How does a binder grip a surface where greasy side chains, charged groups and an exposed backbone edge lie side by side? That is the problem posed by this site on the lysozyme inhibitor LprI N-terminal domain-containing protein from a candidate division NC10 bacterium. The binder is a nanobody, and each chain is numbered sequentially. Every structure and binding outcome here comes from computation, with nothing measured.

Target: MAACLLGTVWAAPSGRAQAELDCARPAQGRELIARLRLAEIEGAEDIHRAAMWDAFGRCPEAQAGGPCRAATRERFEAEWERKRAQIEAKYRTVLSDFERRCRGILSRGRSWPPRAAS

Starting binder: EVQLVESGGGLVQPGGSLRLSCAASGFTFSDYGMAWFRQAPGKEREFVAESLLVGLVLYGASVVGRFTMSRDDSKNTVYLQMNSLRAEDTAVYYCAANRRGDPSSTFRYWGQGTLVTVSS

Each candidate mutates the best design so far, initially the starting binder. Residues belong to the binder unless marked as the target's.

## Candidate 1

Q: What is the expected binding outcome of L58I with S104N?

A: Probably improved binding, and both are carried forward. In CDR2, isoleucine keeps leucine's contacts with target L21, F98 and R101 but leaves target D22, C23 and C102. In CDR3, position 104 loses its backbone hydrogen bond to target R100. The binder shifts, bringing F47 and N98 against target R101, which may explain the gain.

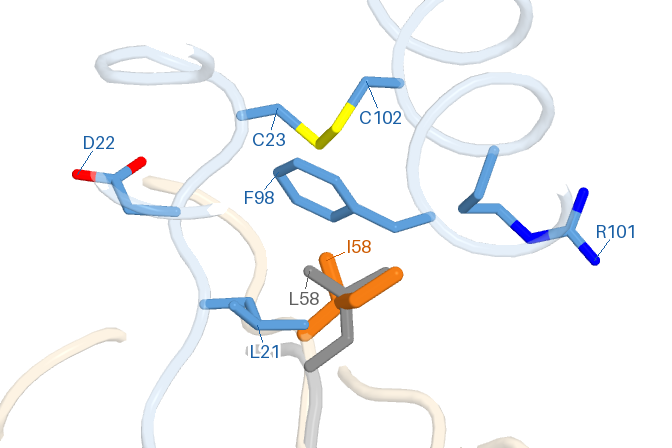
L58I beside target L21, F98 and R101, with the old side chain gray, the new orange and the target blue. Here and below, any dashes link polar atoms that lie close in one sampled model; only those that persist from model to model count as bonds in the text.

## Candidate 2

Q: Suppose V57T and I58F are introduced. What happens to binding?

A: It probably weakens greatly. T57 still bonds to the backbone of target L21, and F58 adds target C23 and C102. However, Y59 loses its backbone pairing and F47 its packing, perhaps because the ring displaces the binder.

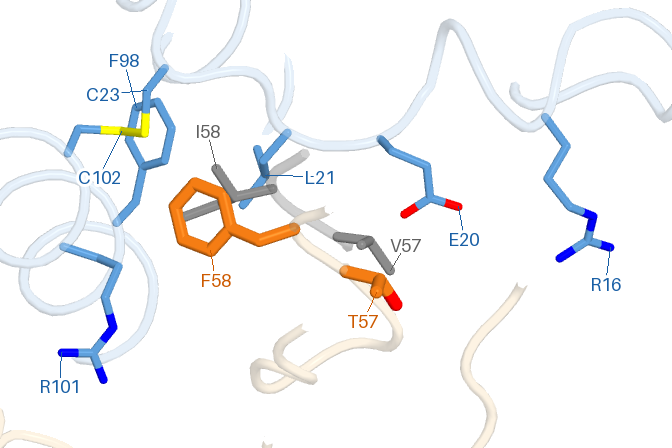
V57T and I58F with target L21, C23 and F98.

## Candidate 3

Q: Does E50D with S105Q weaken or strengthen binding?

A: It weakens predicted binding sharply. The shorter D50 keeps the salt bridge to target R101 but no longer rests against it, nor does F47. Position 105, previously peripheral, gains a hydrogen bond to that arginine, apparently too little to compensate.

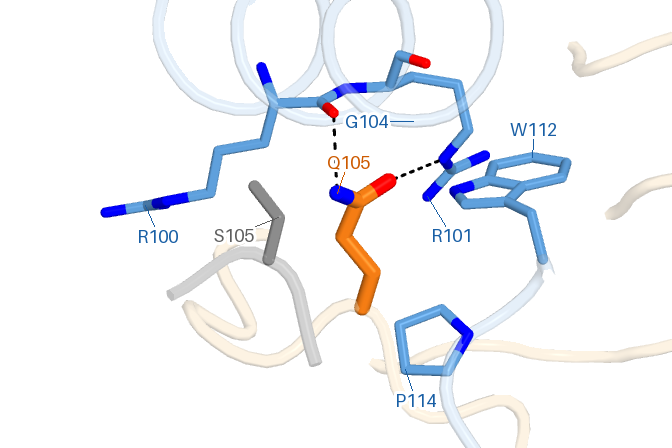
S105Q with target R100 and R101.

## Candidate 4

Q: What happens to affinity with G55R and S105R?

A: Predicted affinity falls steeply. Both positions previously only graze the target. Now R55 pairs with the backbone of target A19, and R105 forms a salt bridge with target D97. But the binder moves, pulling V54 off target K90 and Y91.

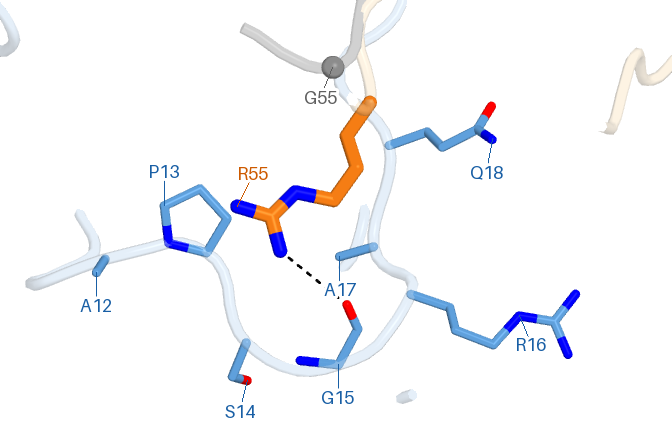
G55R with target R16, A17 and Q18.

## Candidate 5

Q: What outcome is expected from G55D with S105G?

A: Probably unchanged binding, so neither is kept. D55 gains a salt bridge to target R16 and backbone pairing with target A19, while the G105 backbone bonds to target R101. Lost packing by E50 and V54 may cancel these gains.

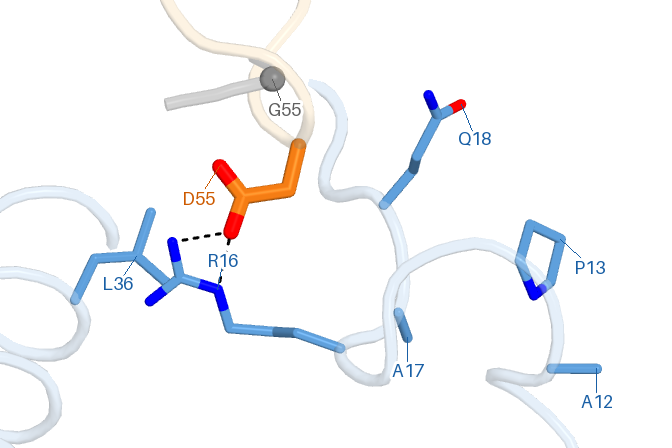
G55D with target R16, A17 and Q18.

## Candidate 6

Q: Suppose the binder acquires G55W and F107W. How does binding respond?

A: It likely becomes much weaker. W55 reaches target L36, and W107 lies against target R101 as phenylalanine does. The binder repositions, separating L52 from target F98 and bringing E50 near target D97, where the negative charges may repel.

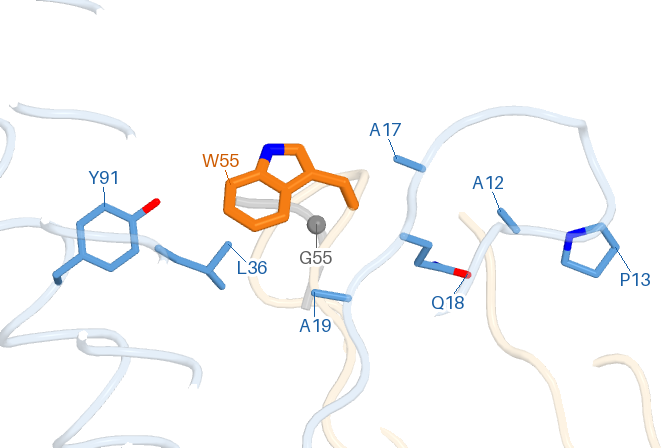
G55W with target A19 and L36.

## Candidate 7

Q: Does L56F with R108D weaken or strengthen binding?

A: It strengthens predicted binding, and both join the best design so far. F56 retains target A19, L21, L32 and L36 and adds target I33, Y91 and V94, apparently filling this hydrophobic pocket better. R108D gives up a backbone hydrogen bond to target R115 but removes a positive charge beside it. Either mutation could be responsible.

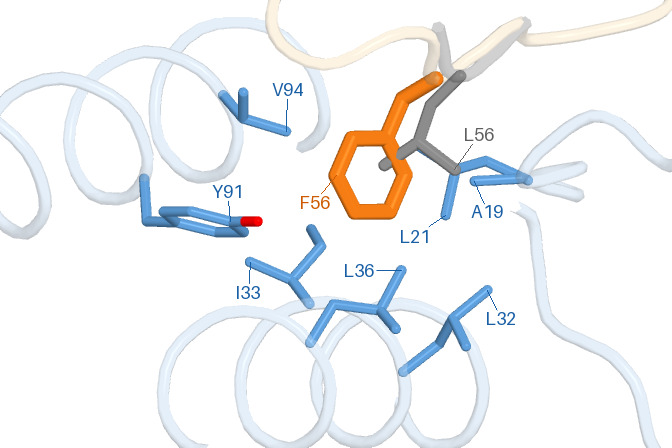
L56F with target L21, I33, Y91 and V94.

## Candidate 8

Q: What happens to affinity when F56Q and V57H are introduced?

A: Computed affinity drops sharply. No reliable bound arrangement emerges, so the new contacts are unknown. Placing polar glutamine in the greasy pocket is a plausible cause, though histidine might also disturb the backbone pairing at 57.

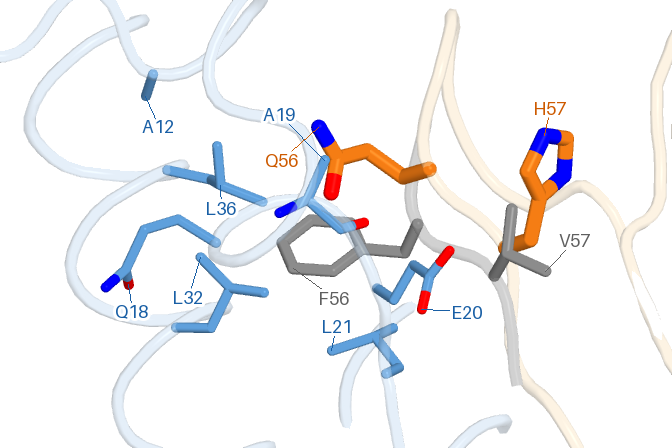
F56Q and V57H with target A19, L21 and L36.

## Candidate 9

Q: What is the expected outcome of L52I with V54S?

A: Probably greatly diminished binding. Position 52 moves from target D97 and F98 to target V94, while small, polar S54 lets go of target K90 and Y91. F56 also loses part of its pocket, suggesting that these CDR2 residues seat one another.

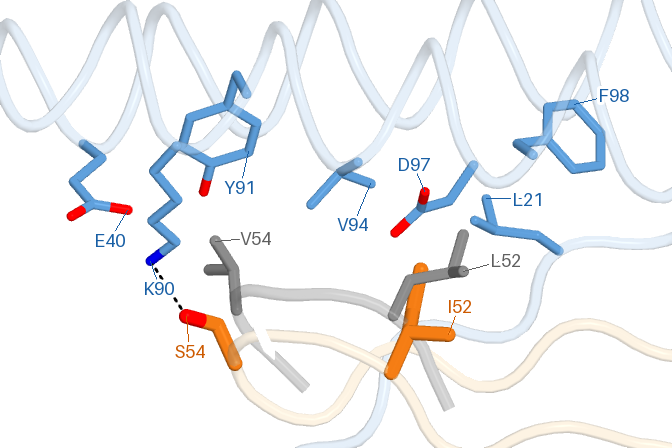
L52I and V54S with target Y91, V94 and F98.

## Candidate 10

Q: Suppose G55T and I58V are made. What happens to binding?

A: It probably weakens. T55 adds hydrogen bonds to the backbone of target A17 and A19, but the shorter V58 no longer reaches target R101. G101 also loses its bond to target D97.

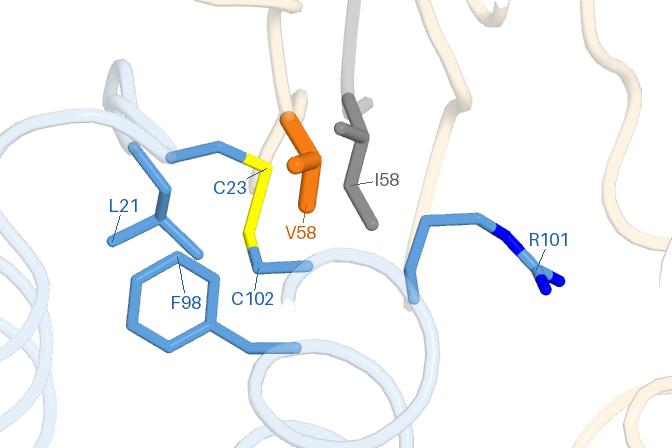
I58V with target L21, F98 and R101.

## Candidate 11

Q: Does V57W with S105R weaken or strengthen binding?

A: It weakens modelled binding greatly. W57 preserves the backbone pairing and adds contact with target E20. R105 again bridges to target D97, but sits near the like-charged target R101. The binder shifts, and F47, E50 and L52 all lose packing contacts.

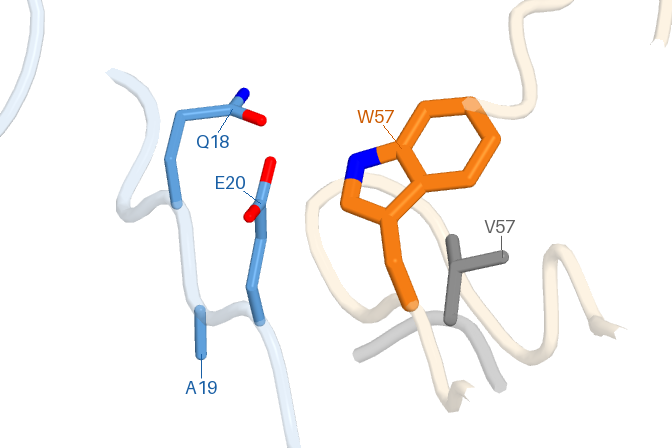
V57W with target Q18, A19 and E20.

## Candidate 12

Q: How does affinity respond to F56W and D108I?

A: Predicted affinity falls a long way. Position 108 makes no lasting contact before or after. W56 stays in the pocket but loses target L32, and L52, L53 and V54 each lose a contact. The larger ring may be too bulky to seat the loop well.

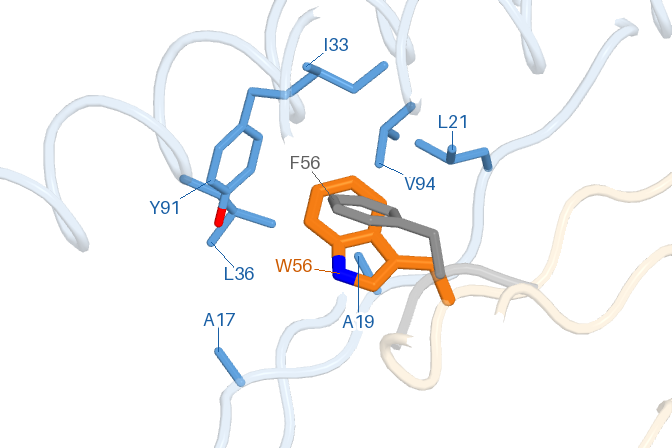
F56W with target I33, L36 and Y91.

## Candidate 13

Q: What binding outcome is expected for L52G with D108A?

A: Probably diminished binding. Without a side chain, position 52 releases target D97 and F98, and the binder shifts. Position 108 remains disengaged, making the missing leucine the likelier cause.

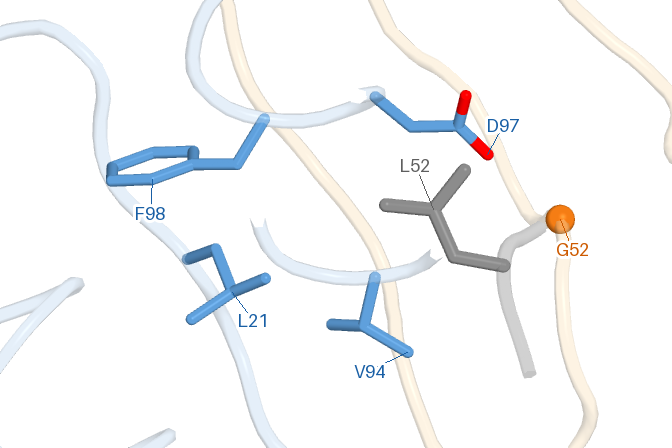
L52G with target D97 and F98.

## Candidate 14

Q: Suppose D102S and P103S are introduced. What follows for binding?

A: Probably little change, and neither is kept. Position 102 bonds to target R100 through its backbone, which serine can do equally well. Position 103 only brushes that arginine either way.

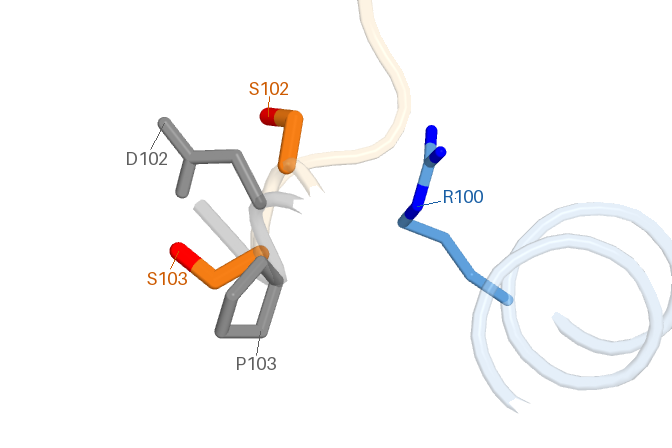
D102S and P103S with target R100.

## Candidate 15

Q: Does V57A with S105G weaken or strengthen binding?

A: It weakens predicted binding severely. A57 still pairs with target A19 and L21, and position 105 stays peripheral, yet residues 52 to 54 lose contacts. Valine favors an extended backbone and may steady this segment, but the contacts alone cannot establish that.

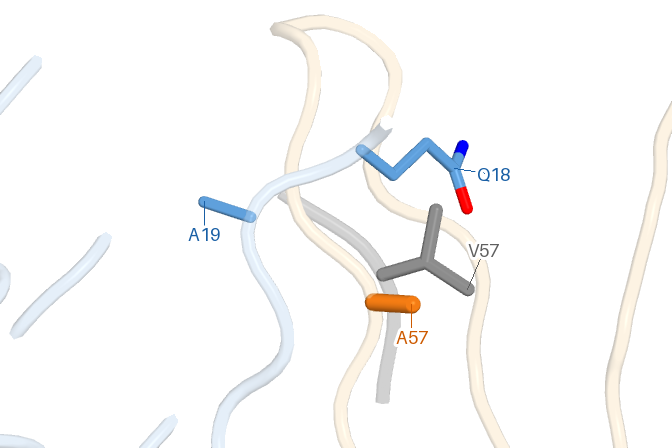
V57A with target Q18 and A19.

## Candidate 16

Q: What happens to affinity with L52G and F56W together?

A: Expected affinity falls steeply. G52 again abandons target D97 and F98, and W56 again misses target L32. The drop exceeds that for L52G with D108A, consistent with tryptophan fitting poorly.

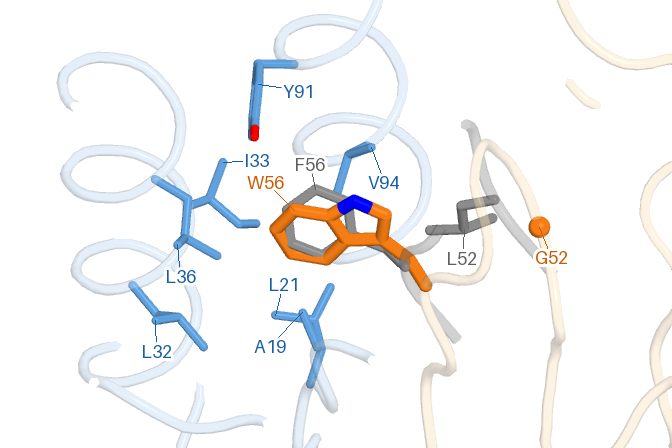
L52G and F56W with target L21, L32 and V94.

## Candidate 17

Q: What is the expected outcome of G55F with I58Y?

A: Probably much diminished binding. F55 reaches target L36, while Y58 trades target R101 for target C23 and C102. The binder shifts, detaching V54 from target K90 and Y91. As with I58F, a ring may crowd this spot.

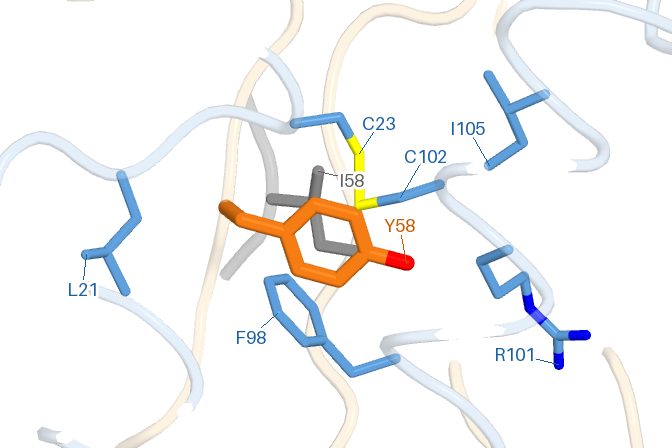
I58Y with target C23, F98, R101 and C102.

## What the target asks of a binder

The best design overall is candidate 7, carrying L56F, L58I, S104N and R108D. It is predicted to bind far better than the start, with a confidently modelled interface.

Final binder: EVQLVESGGGLVQPGGSLRLSCAASGFTFSDYGMAWFRQAPGKEREFVAESLLVGFVIYGASVVGRFTMSRDDSKNTVYLQMNSLRAEDTAVYYCAANRRGDPNSTFDYWGQGTLVTVSS

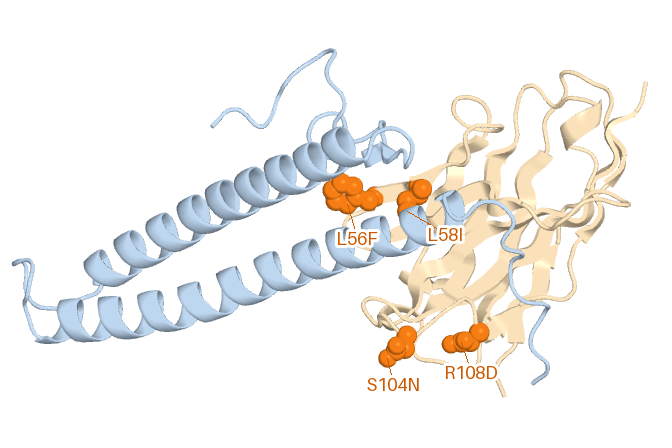
The final complex, with the target pale blue, the binder pale orange and mutated side chains as orange spheres.

Because the mutations come in pairs, individual preferences are inferences. The predictions favor a hydrophobic CDR2 of closely matched size: phenylalanine at 56 in the pocket around target L36 and Y91, isoleucine at 58 against target L21 and F98, and leucine at 52 and valine at 54 along the target helix. V57 and Y59 pair with the target's strand through their backbones.

Around this core, they favor glutamate at 50 for a salt bridge to target R101, aromatic F47 and F107 against that arginine, and F37 against target W112. CDR3 adds backbone bonds to target D97 and R100 and tolerates serine at 102 and 103.

The predictions disfavor designs with rings at 55 or 58, tryptophan or glutamine at 56, arginine at 105, or replacements for E50, L52, V54 or V57. An extra hydrogen bond or salt bridge at the rim brings no predicted gain when the existing packing is lost.